Substitutions in a nanobody directed at a bacterial glyoxalase

A methionine on one of the target's strands lay in the middle of the nanobody's footprint on this bacterial glyoxalase. The rest of the site combined largely nonpolar strand residues with loops carrying aromatic and charged side chains. All structures and binding outcomes here were computed, and none was measured.

Target sequence: MPRVVHFELGAKQPEKAVEFYCRVFGWEVQKWDGAEPYWLITTGLNSEPGINGGIMEAGPNRSGTINTINVPSVDDYIEKIINYGGKVIAPKMAIDQVGYLAYCEDTEGNLFGIMEMDQDAQ

Starting nanobody, numbered sequentially along the chain like the target: QVQLQESGGGLVQPGGSLRLSCAASGSISSFIFTGWYRQAPGKQRELVAAINSFGGKGYADSVKGRFTISRDNAKNTVYLQMNSLKPEDTAVYYCTAAEWFSPDKYWGQGTQVTVSS

Predicted structure:
């Protein structure tokens, strides 16, 4: 059953936002080792109910949250999304040895991700 | 407002290679994806290749194995290396991008690629 499994928080000042959530909620943070300004967020133990996420840079006048829903097939759910009036914003892309990811817009203009886990993705 | 500028198109013989470039006016790390679409005369615009900020890549079946998308964050530029070009690859190639937390896409003006002897 498809569920929200990941969240992205957009921030104008990502390091300040990371500090806030770490101090208030005790979340664990790992800065992505690369050129991208992205912070991986762990909100609890794998055995606890909840989801993990990330914090990233947003444009100067933008903030918000993007949820990612796990699906058994990105191709099948893209078709369903379009059939029910949604749109594909970022096409299906393979993240090597992790899975497939796409970003869509619902009928109200809200962005969300869909992800299919697949260790053979390439 | 983000501006995208394509370059690198031209006339090439079948089997040849071209590299397209797309320079962005802002940091490409703020994009949910950057990609290339193409439109041949009388056809609908179709995806060629896309890359996201997590290193995810997508290719149309017709170009997989021949085209490679890559990015250079320091230069705010995305590249499409096109090898083993075929007459069917003849089209206007458009760079596109979308920003995180906004559904709007930006498009470049397009660059012509013609594969012909």
């Amino acid at each position: 059953m498809p569920r929200v499994v990941h969240f992205e928080l957009g921030a104008k000042q990502p390091e300040k936002a990371v500090e806030f959530y770490c101090r208030v909620f005790g979340w664990e943070v790992q800065k992505w080792d690369g050129a991208e300004p992205y912070w991986l967020i762990t909100t609890g133990l794998n055995s606890e109910p909840g989801i993990n996420g990330g914090i990233m840079e947003a444009g100067p006048n933008r903030s918000g949250t993007i949820n990612t829903i796990n699906v058994p097939s990105v191709d099948d759910y893209i078709e369903k999304i379009i059939n029910y009036g949604g749109k594909v914003i970022a096409p299906k892309m393979a993240i090597d040895q992790v899975g497939y990811l796409a970003y869509c817009e619902d009928t109200e203009g809200n962005l969300f991700g869909i992800m299919e886990m697949d260790q053979d993705a390439q | 407002q983000v501006q995208l500028q394509e370059s690198g198109g031209g006339l090439v013989q079948p089997g040849g290679s071209l590299r397209l470039s797309c320079a962005a006016s802002g940091s490409i790390s703020s994009f949910i994806f950057t990609g290339w679409y193409r439109q041949a005369p009388g056809k609908q615009r179709e995806l060629v290749a896309a890359i996201n900020s997590f290193g995810g890549k997508g290719y149309a079946d017709s170009v997989k194995g021949r085209f490679t998308i890559s990015r250079d964050n320091a230069k705010n530029t995305v590249y499409l290396q096109m090898n083993s070009l075929k007459p069917e690859d003849t089209a206007v190639y458009y760079c596109t991008a979308a920003e995180w937390f906004s559904p709007d896409k930006y498009w470049g003006q397009g660059t012509q690629v013609t594969v012909s002897s």

In the starting model, binder F33, A50 and N52 gathered around that methionine, target M93. W100 and F101 of CDR3 covered a patch around target M56 and I66, while binder E99 and R71 formed salt bridges with target R62 and E36, respectively. Each variant was built on the best design so far and compared with it.

The predicted effect of F33→L on affinity was strongly detrimental. This CDR1 phenylalanine had rested against target I89, A90, P91 and M93, and with leucine the nanobody could not be placed reliably. Leucine is also hydrophobic, so the loss suggested that this surface needed the breadth of a flat ring.

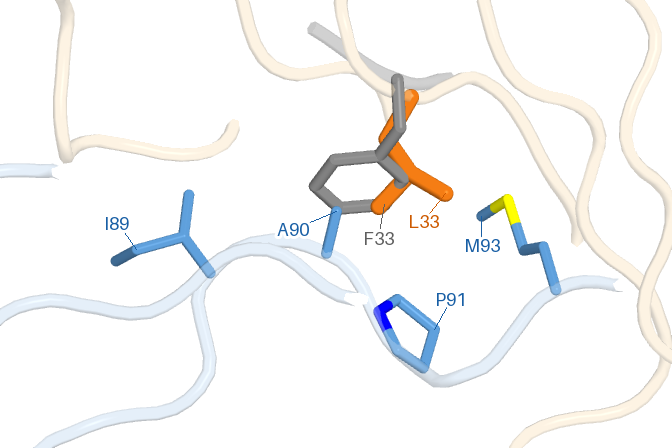
F33→L beside target I89, A90, P91 and M93, with the old side chain gray, the new one orange and target residues blue. Each close-up shows one of several predicted models, with close polar atoms joined by dashes; the description keeps to bonds found in a majority of the models.

In the G56→E + G58→A variant, predicted recognition of the target was far poorer than in the best design so far. Both CDR2 glycines had only grazed the target stretch from K92 to I95, and the variant found no dependable binding position. Replacing glycine adds bulk and restricts the backbone, but the two substitutions could not be separated here.

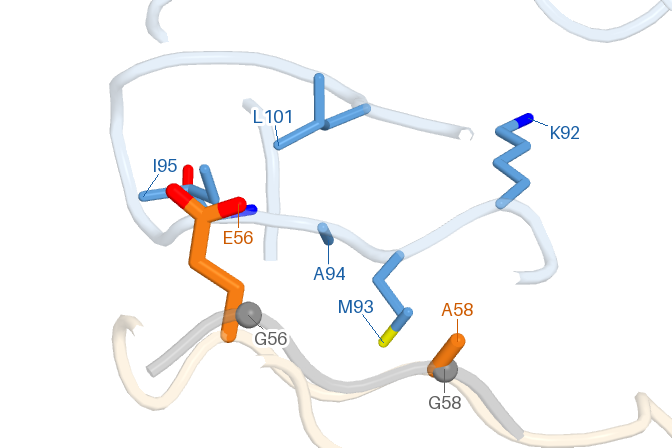
G56→E + G58→A laid onto the earlier design's pose, near target K92, M93, A94, I95 and L101.

K105→D was examined next, and modeled binding was greatly diminished by it. The CDR3 lysine had lain along target I89 and hydrogen-bonded to its backbone. With aspartate, the arrangement of the complex became uncertain. A short, acidic side chain could probably supply neither the reach nor the hydrogen-bond donor.

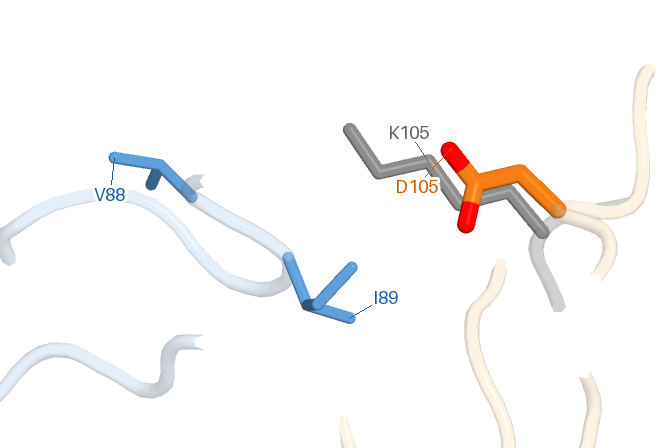
K105→D laid onto the earlier design's pose, beside target V88 and I89.

S29→G, when placed in the best design so far, left predicted binding about where it was. The CDR1 serine had only brushed target E36 and P37, and glycine made no lasting contact. Binder P103 also lost touch with target I89, at no evident cost. The substitution was not kept.

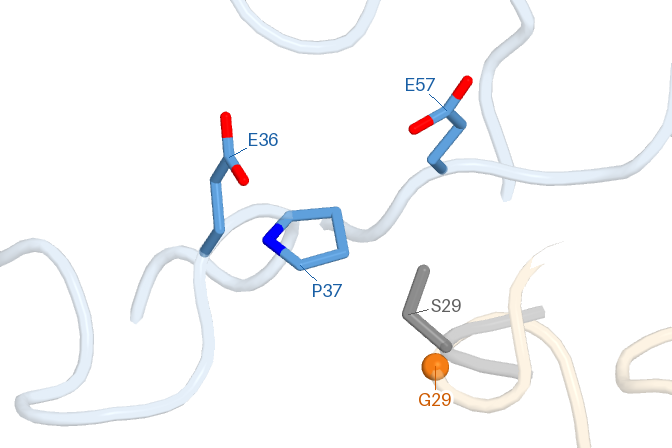
S29→G near target E36, P37 and E57.

With F33→Y, binding was expected to stay roughly level. Tyrosine retained the contacts with target A90, P91 and M93, though not I89. Elsewhere binder I32 reached target L111, while binder F54 and P103 lost contacts. Set beside the leucine result, this supported a need for an aromatic ring at position 33. Phenylalanine stayed.

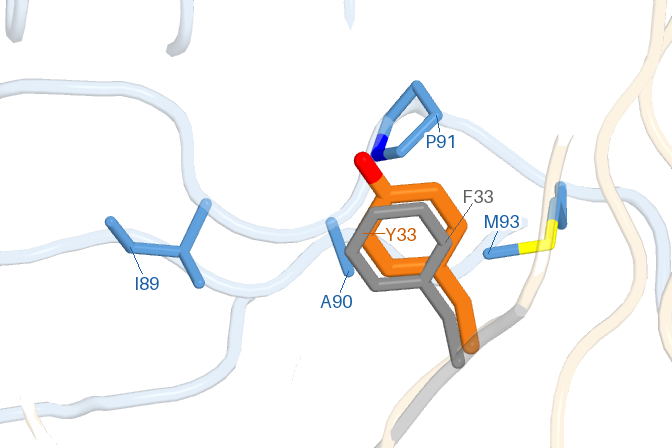
F33→Y against target I89, A90, P91 and M93.

E99→G was modeled next, and it appeared to impair binding. The CDR3 glutamate had formed the salt bridge with target R62, and without it the model gave no trustworthy placement. Losing the charge pair was the likely cause, although glycine may also have loosened the loop.

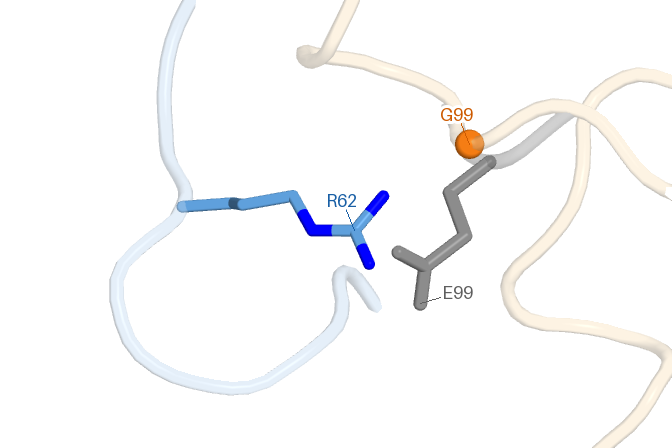
E99→G beside target R62.

The predicted effect of G58→A alone was beneficial. Where the CDR2 glycine had skimmed target K92 and M93, alanine settled against M93, plausibly filling a small gap with its methyl group. Binder N73 gained a hydrogen bond to the backbone of target A35, while binder A50 left target P91 and binder P103 left target I89. This became the best design so far, and it pointed to G56→E as the likely problem in the earlier pair.

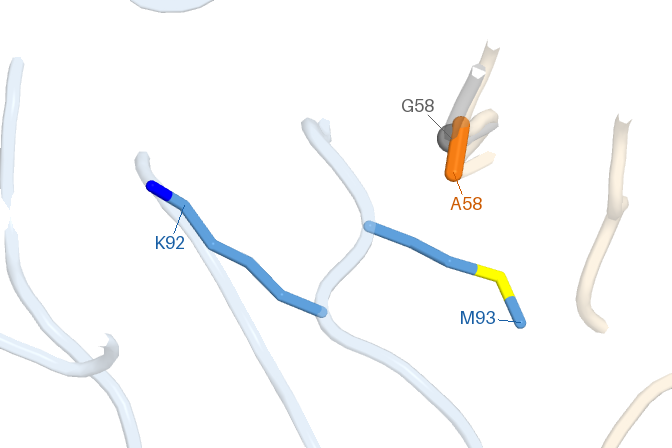
G58→A beside target K92 and M93.

In the F101→M variant, predicted recognition was about equal to that of the best design so far. The CDR3 ring had spread over target L9, G10, M56, A58, R62, G64, T65 and I66. Methionine held only R62 and G64 through I66, but added a backbone hydrogen bond with R62. A flexible nonpolar side chain seemed an adequate substitute, though it was not adopted.

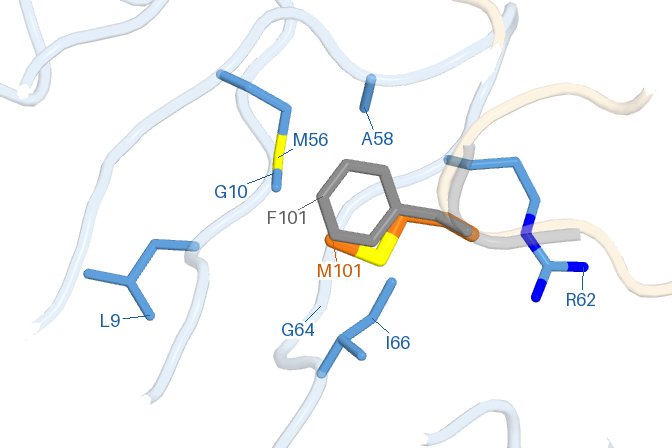
F101→M among target L9, G10, M56, A58, R62, G64 and I66.

When I32→F + S53→L was examined, predicted binding was sharply diminished. In CDR1, phenylalanine added target I89, A90 and L111 to isoleucine's contact with target Y103. In CDR2, leucine exchanged serine's contact with target E36 for target Y38 and M56. However, binder F101 lost target M56, and binder S102 lost target R62. The added bulk may have displaced CDR3, but neither substitution could be singled out.

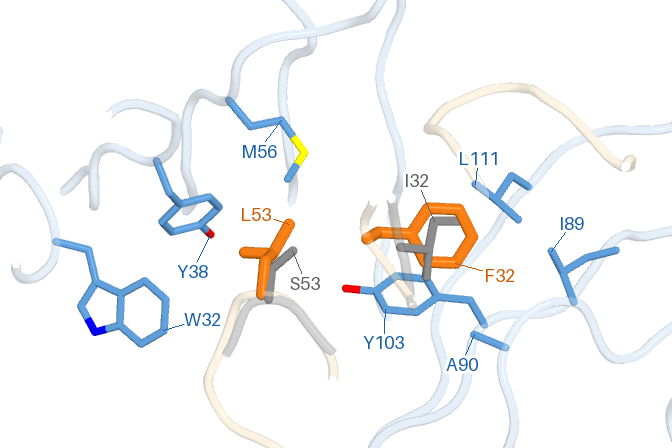
I32→F + S53→L among target W32, Y38, M56, I89, A90, Y103 and L111.

F33→E, placed in the best design so far, shifted predicted binding very unfavorably. The ring's contacts with target A90, P91 and M93 gave way to an unresolved binding mode. Glutamate would bring a charge onto a nonpolar surface and, like leucine, it lacked the ring shared by the two tolerated residues.

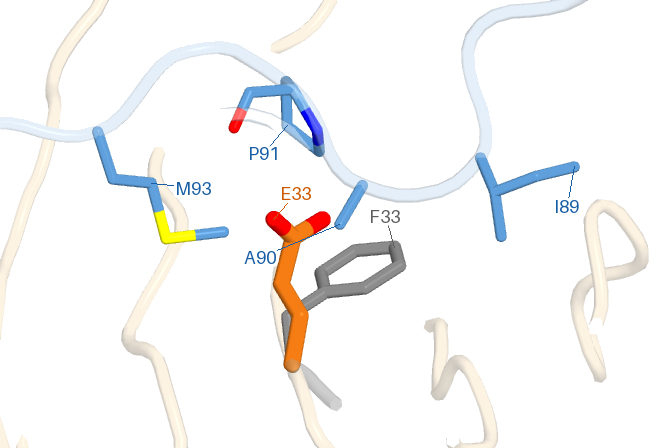
F33→E laid onto the earlier design's pose, facing target I89, A90, P91 and M93.

With K57→Y + P103→S, binding was expected to increase. In CDR2, tyrosine kept lysine's backbone-to-backbone hydrogen bond with target A94, lay against target A94, D96 and Q122, and hydrogen-bonded to D96. In CDR3, serine hydrogen-bonded to target E105, which proline had hardly reached. Binder S53 also gained a hydrogen bond to target E36 and binder I32 met target L111, while binder F54 left target L101. Both new side chains offered a hydroxyl to an acidic partner, so either could have contributed. The pair was carried forward.

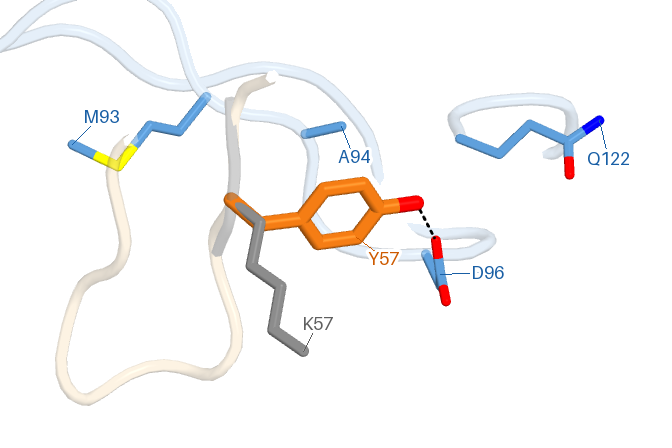
K57→Y beside target M93, A94, D96 and Q122.

F54→Y, modeled on this new background, appeared to leave binding essentially unaffected. The CDR2 phenylalanine had leaned on target Y38, whereas tyrosine only grazed target Y38, M56 and I95. Binder I32 picked up target A90, and binder W100 gained a backbone hydrogen bond with target R62, perhaps offsetting the looser fit. Phenylalanine was retained.

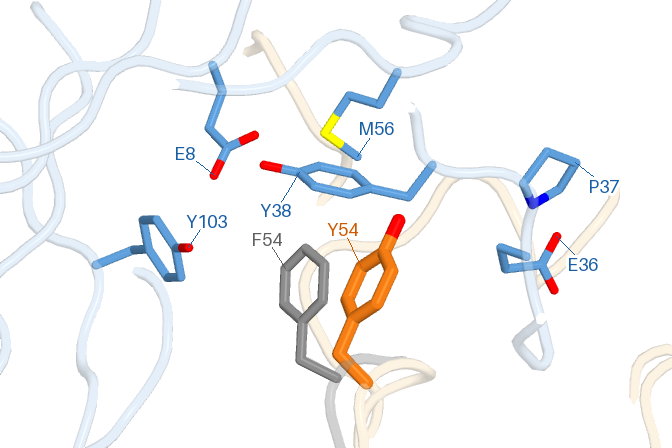
F54→Y near target E8, E36, P37, Y38, M56 and Y103.

The predicted effect of S103→H on affinity was detrimental. Histidine gave up serine's hydrogen bond to target E105 and instead touched target G109, bonding to its backbone. Binder I32 and F54 gained contacts, but binder S53 lost its hydrogen bond to target E36. The larger side chain may have fitted less well beside E105 than a small hydroxyl had.

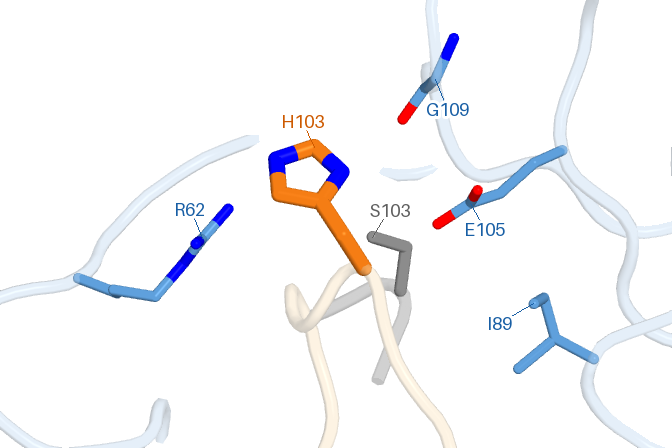
S103→H near target R62, I89, E105 and G109.

In the E99→H variant, predicted recognition was far poorer than in the best design so far. Histidine rested against target P60, and the salt bridge with target R62 was gone. Glycine and histidine differ greatly in size, yet both lowered predicted binding, which pointed to the negative charge as the missing feature.

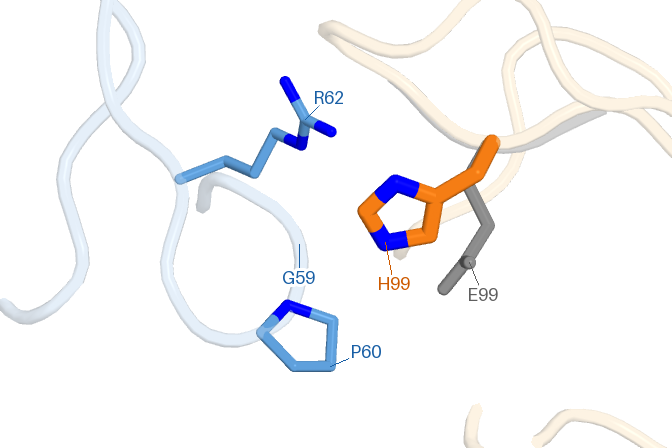
E99→H near target G59, P60 and R62.

S102→Y + S103→E was then examined, and modeled binding was diminished by it. Tyrosine kept the CDR3 contact with target R62, but glutamate lost the hydrogen bond to target E105 and only skirted target K87, I89 and E105. Binder F101 traded target M56 for S63, and the hydrogen bonds from binder S53 and K105 disappeared. Repulsion between the two glutamates was plausible, although the tyrosine's share was unknown.

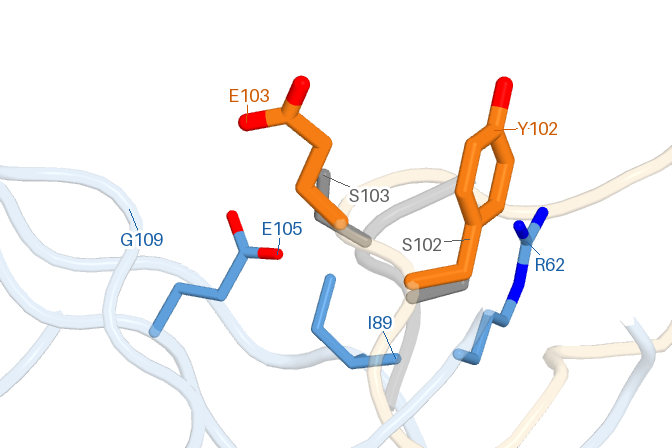
S102→Y + S103→E near target R62, I89, E105 and G109.

G56→E + S103→L, introduced into the best design so far, shifted predicted binding steeply downward. No reliable docking remained. Leucine could not replace serine's hydrogen bond to target E105, and glutamate may have crowded target M93, A94 and I95, which glycine had just brushed. Both variants containing G56→E had now lost their placement, though it was never tried alone.

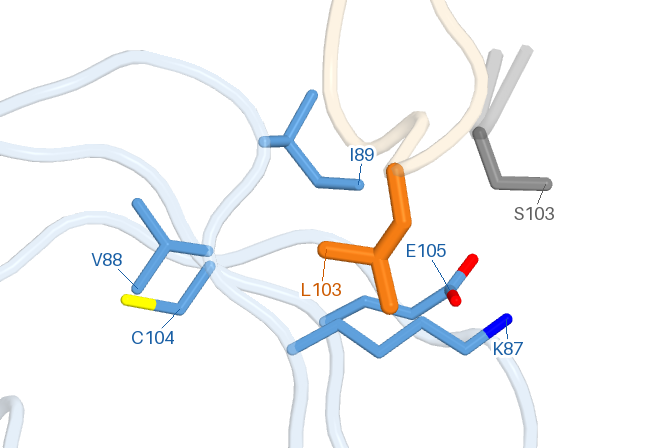
S103→L laid onto the earlier design's pose, near target K87, V88, I89, C104 and E105.

With S53→D + Y57→A, binding was expected to decrease greatly. Aspartate made no stable contact where serine had hydrogen-bonded to target E36, as might be expected of neighboring like charges. Alanine preserved the backbone bond with target A94 but lost tyrosine's side-chain contacts with target A94, D96 and Q122. Either loss, or both, could have accounted for the drop.

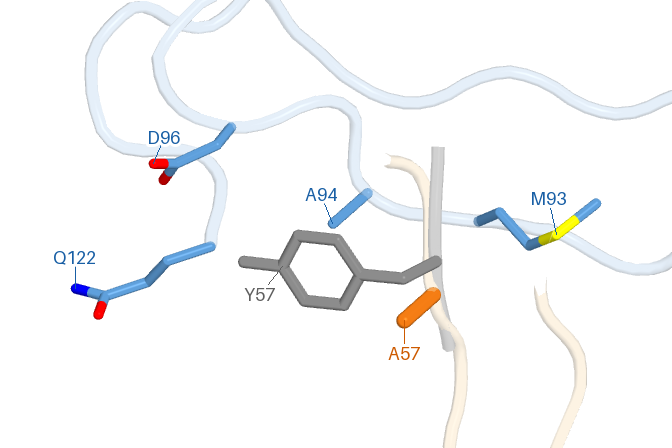
Y57→A beside target M93, A94, D96 and Q122.

Y106→F was modeled next, and it appeared to leave binding much the same. This CDR3 tyrosine had only a glancing contact with target R62, and phenylalanine had no consistent partner. The hydroxyl seemed to contribute little, and the substitution was not taken up.

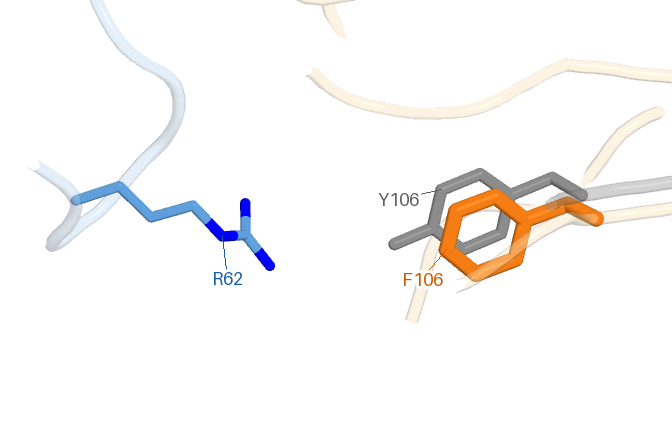
Y106→F near target R62.

The predicted effect of S53→F was beneficial. Phenylalanine gave up serine's hydrogen bond to target E36 but stayed against that residue and extended to target Y38 and M56. Binder F54 regained target L101, while binder Y57 eased off target A94, keeping its backbone bond. The added nonpolar contact probably outweighed the lost hydrogen bond. Leucine had also reached Y38 and M56, so its variant's poor showing may have reflected the accompanying I32→F or leucine's different shape. S53→F was kept.

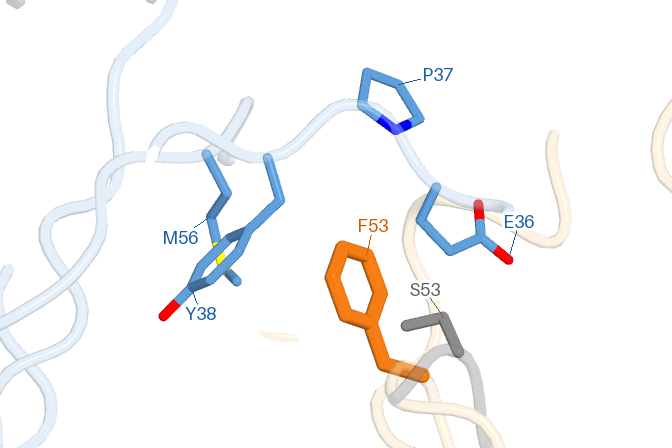
S53→F against target E36, P37, Y38 and M56.

The best design overall carried S53→F + K57→Y + G58→A + P103→S. It was predicted to bind far better than the starting nanobody, and its interface was modeled with confidence. In that model binder S29 hydrogen-bonded to target E36, whereas the bond from binder S103 to target E105 was no longer evident.

Final sequence: QVQLQESGGGLVQPGGSLRLSCAASGSISSFIFTGWYRQAPGKQRELVAAINFFGGYAYADSVKGRFTISRDNAKNTVYLQMNSLKPEDTAVYYCTAAEWFSSDKYWGQGTQVTVSS

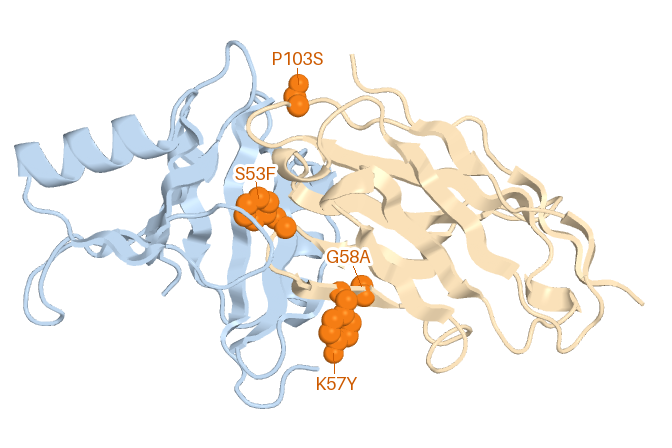
The whole final complex, with the target pale blue, the binder pale orange and the side chains that differ from the start shown as orange spheres.

For this target, the predictions favored nonpolar cover on the strands, with matched polar groups around it. Near target A90, P91 and M93, they called for an aromatic ring at binder position 33 and preferred alanine to glycine at 58. They favored phenylalanine at binder 53, against target Y38 and M56, and accepted phenylalanine or tyrosine at 54. Binder W100 and F101 covered the patch around target M56 and I66. Methionine was tolerated at 101, and W100 was never varied.

Among polar contacts, the predictions favored glutamate at binder 99 opposite target R62 and lysine at binder 105 beside the backbone of target I89. Tyrosine at binder 57, reaching target D96, and serine at binder 103 were supported as a pair. Binder R71 and N73 held target E36 in both the starting and final models but went untested.

The predictions disfavored leucine or glutamate at binder 33, loss of the acid at 99, aspartate at 105 and histidine at 103. On the weaker evidence of paired substitutions, they also argued against glutamate at binder 56, enlarging 32 and 53 together, and acidic side chains at binder 53 or 103, which faced the target's own E36 and E105.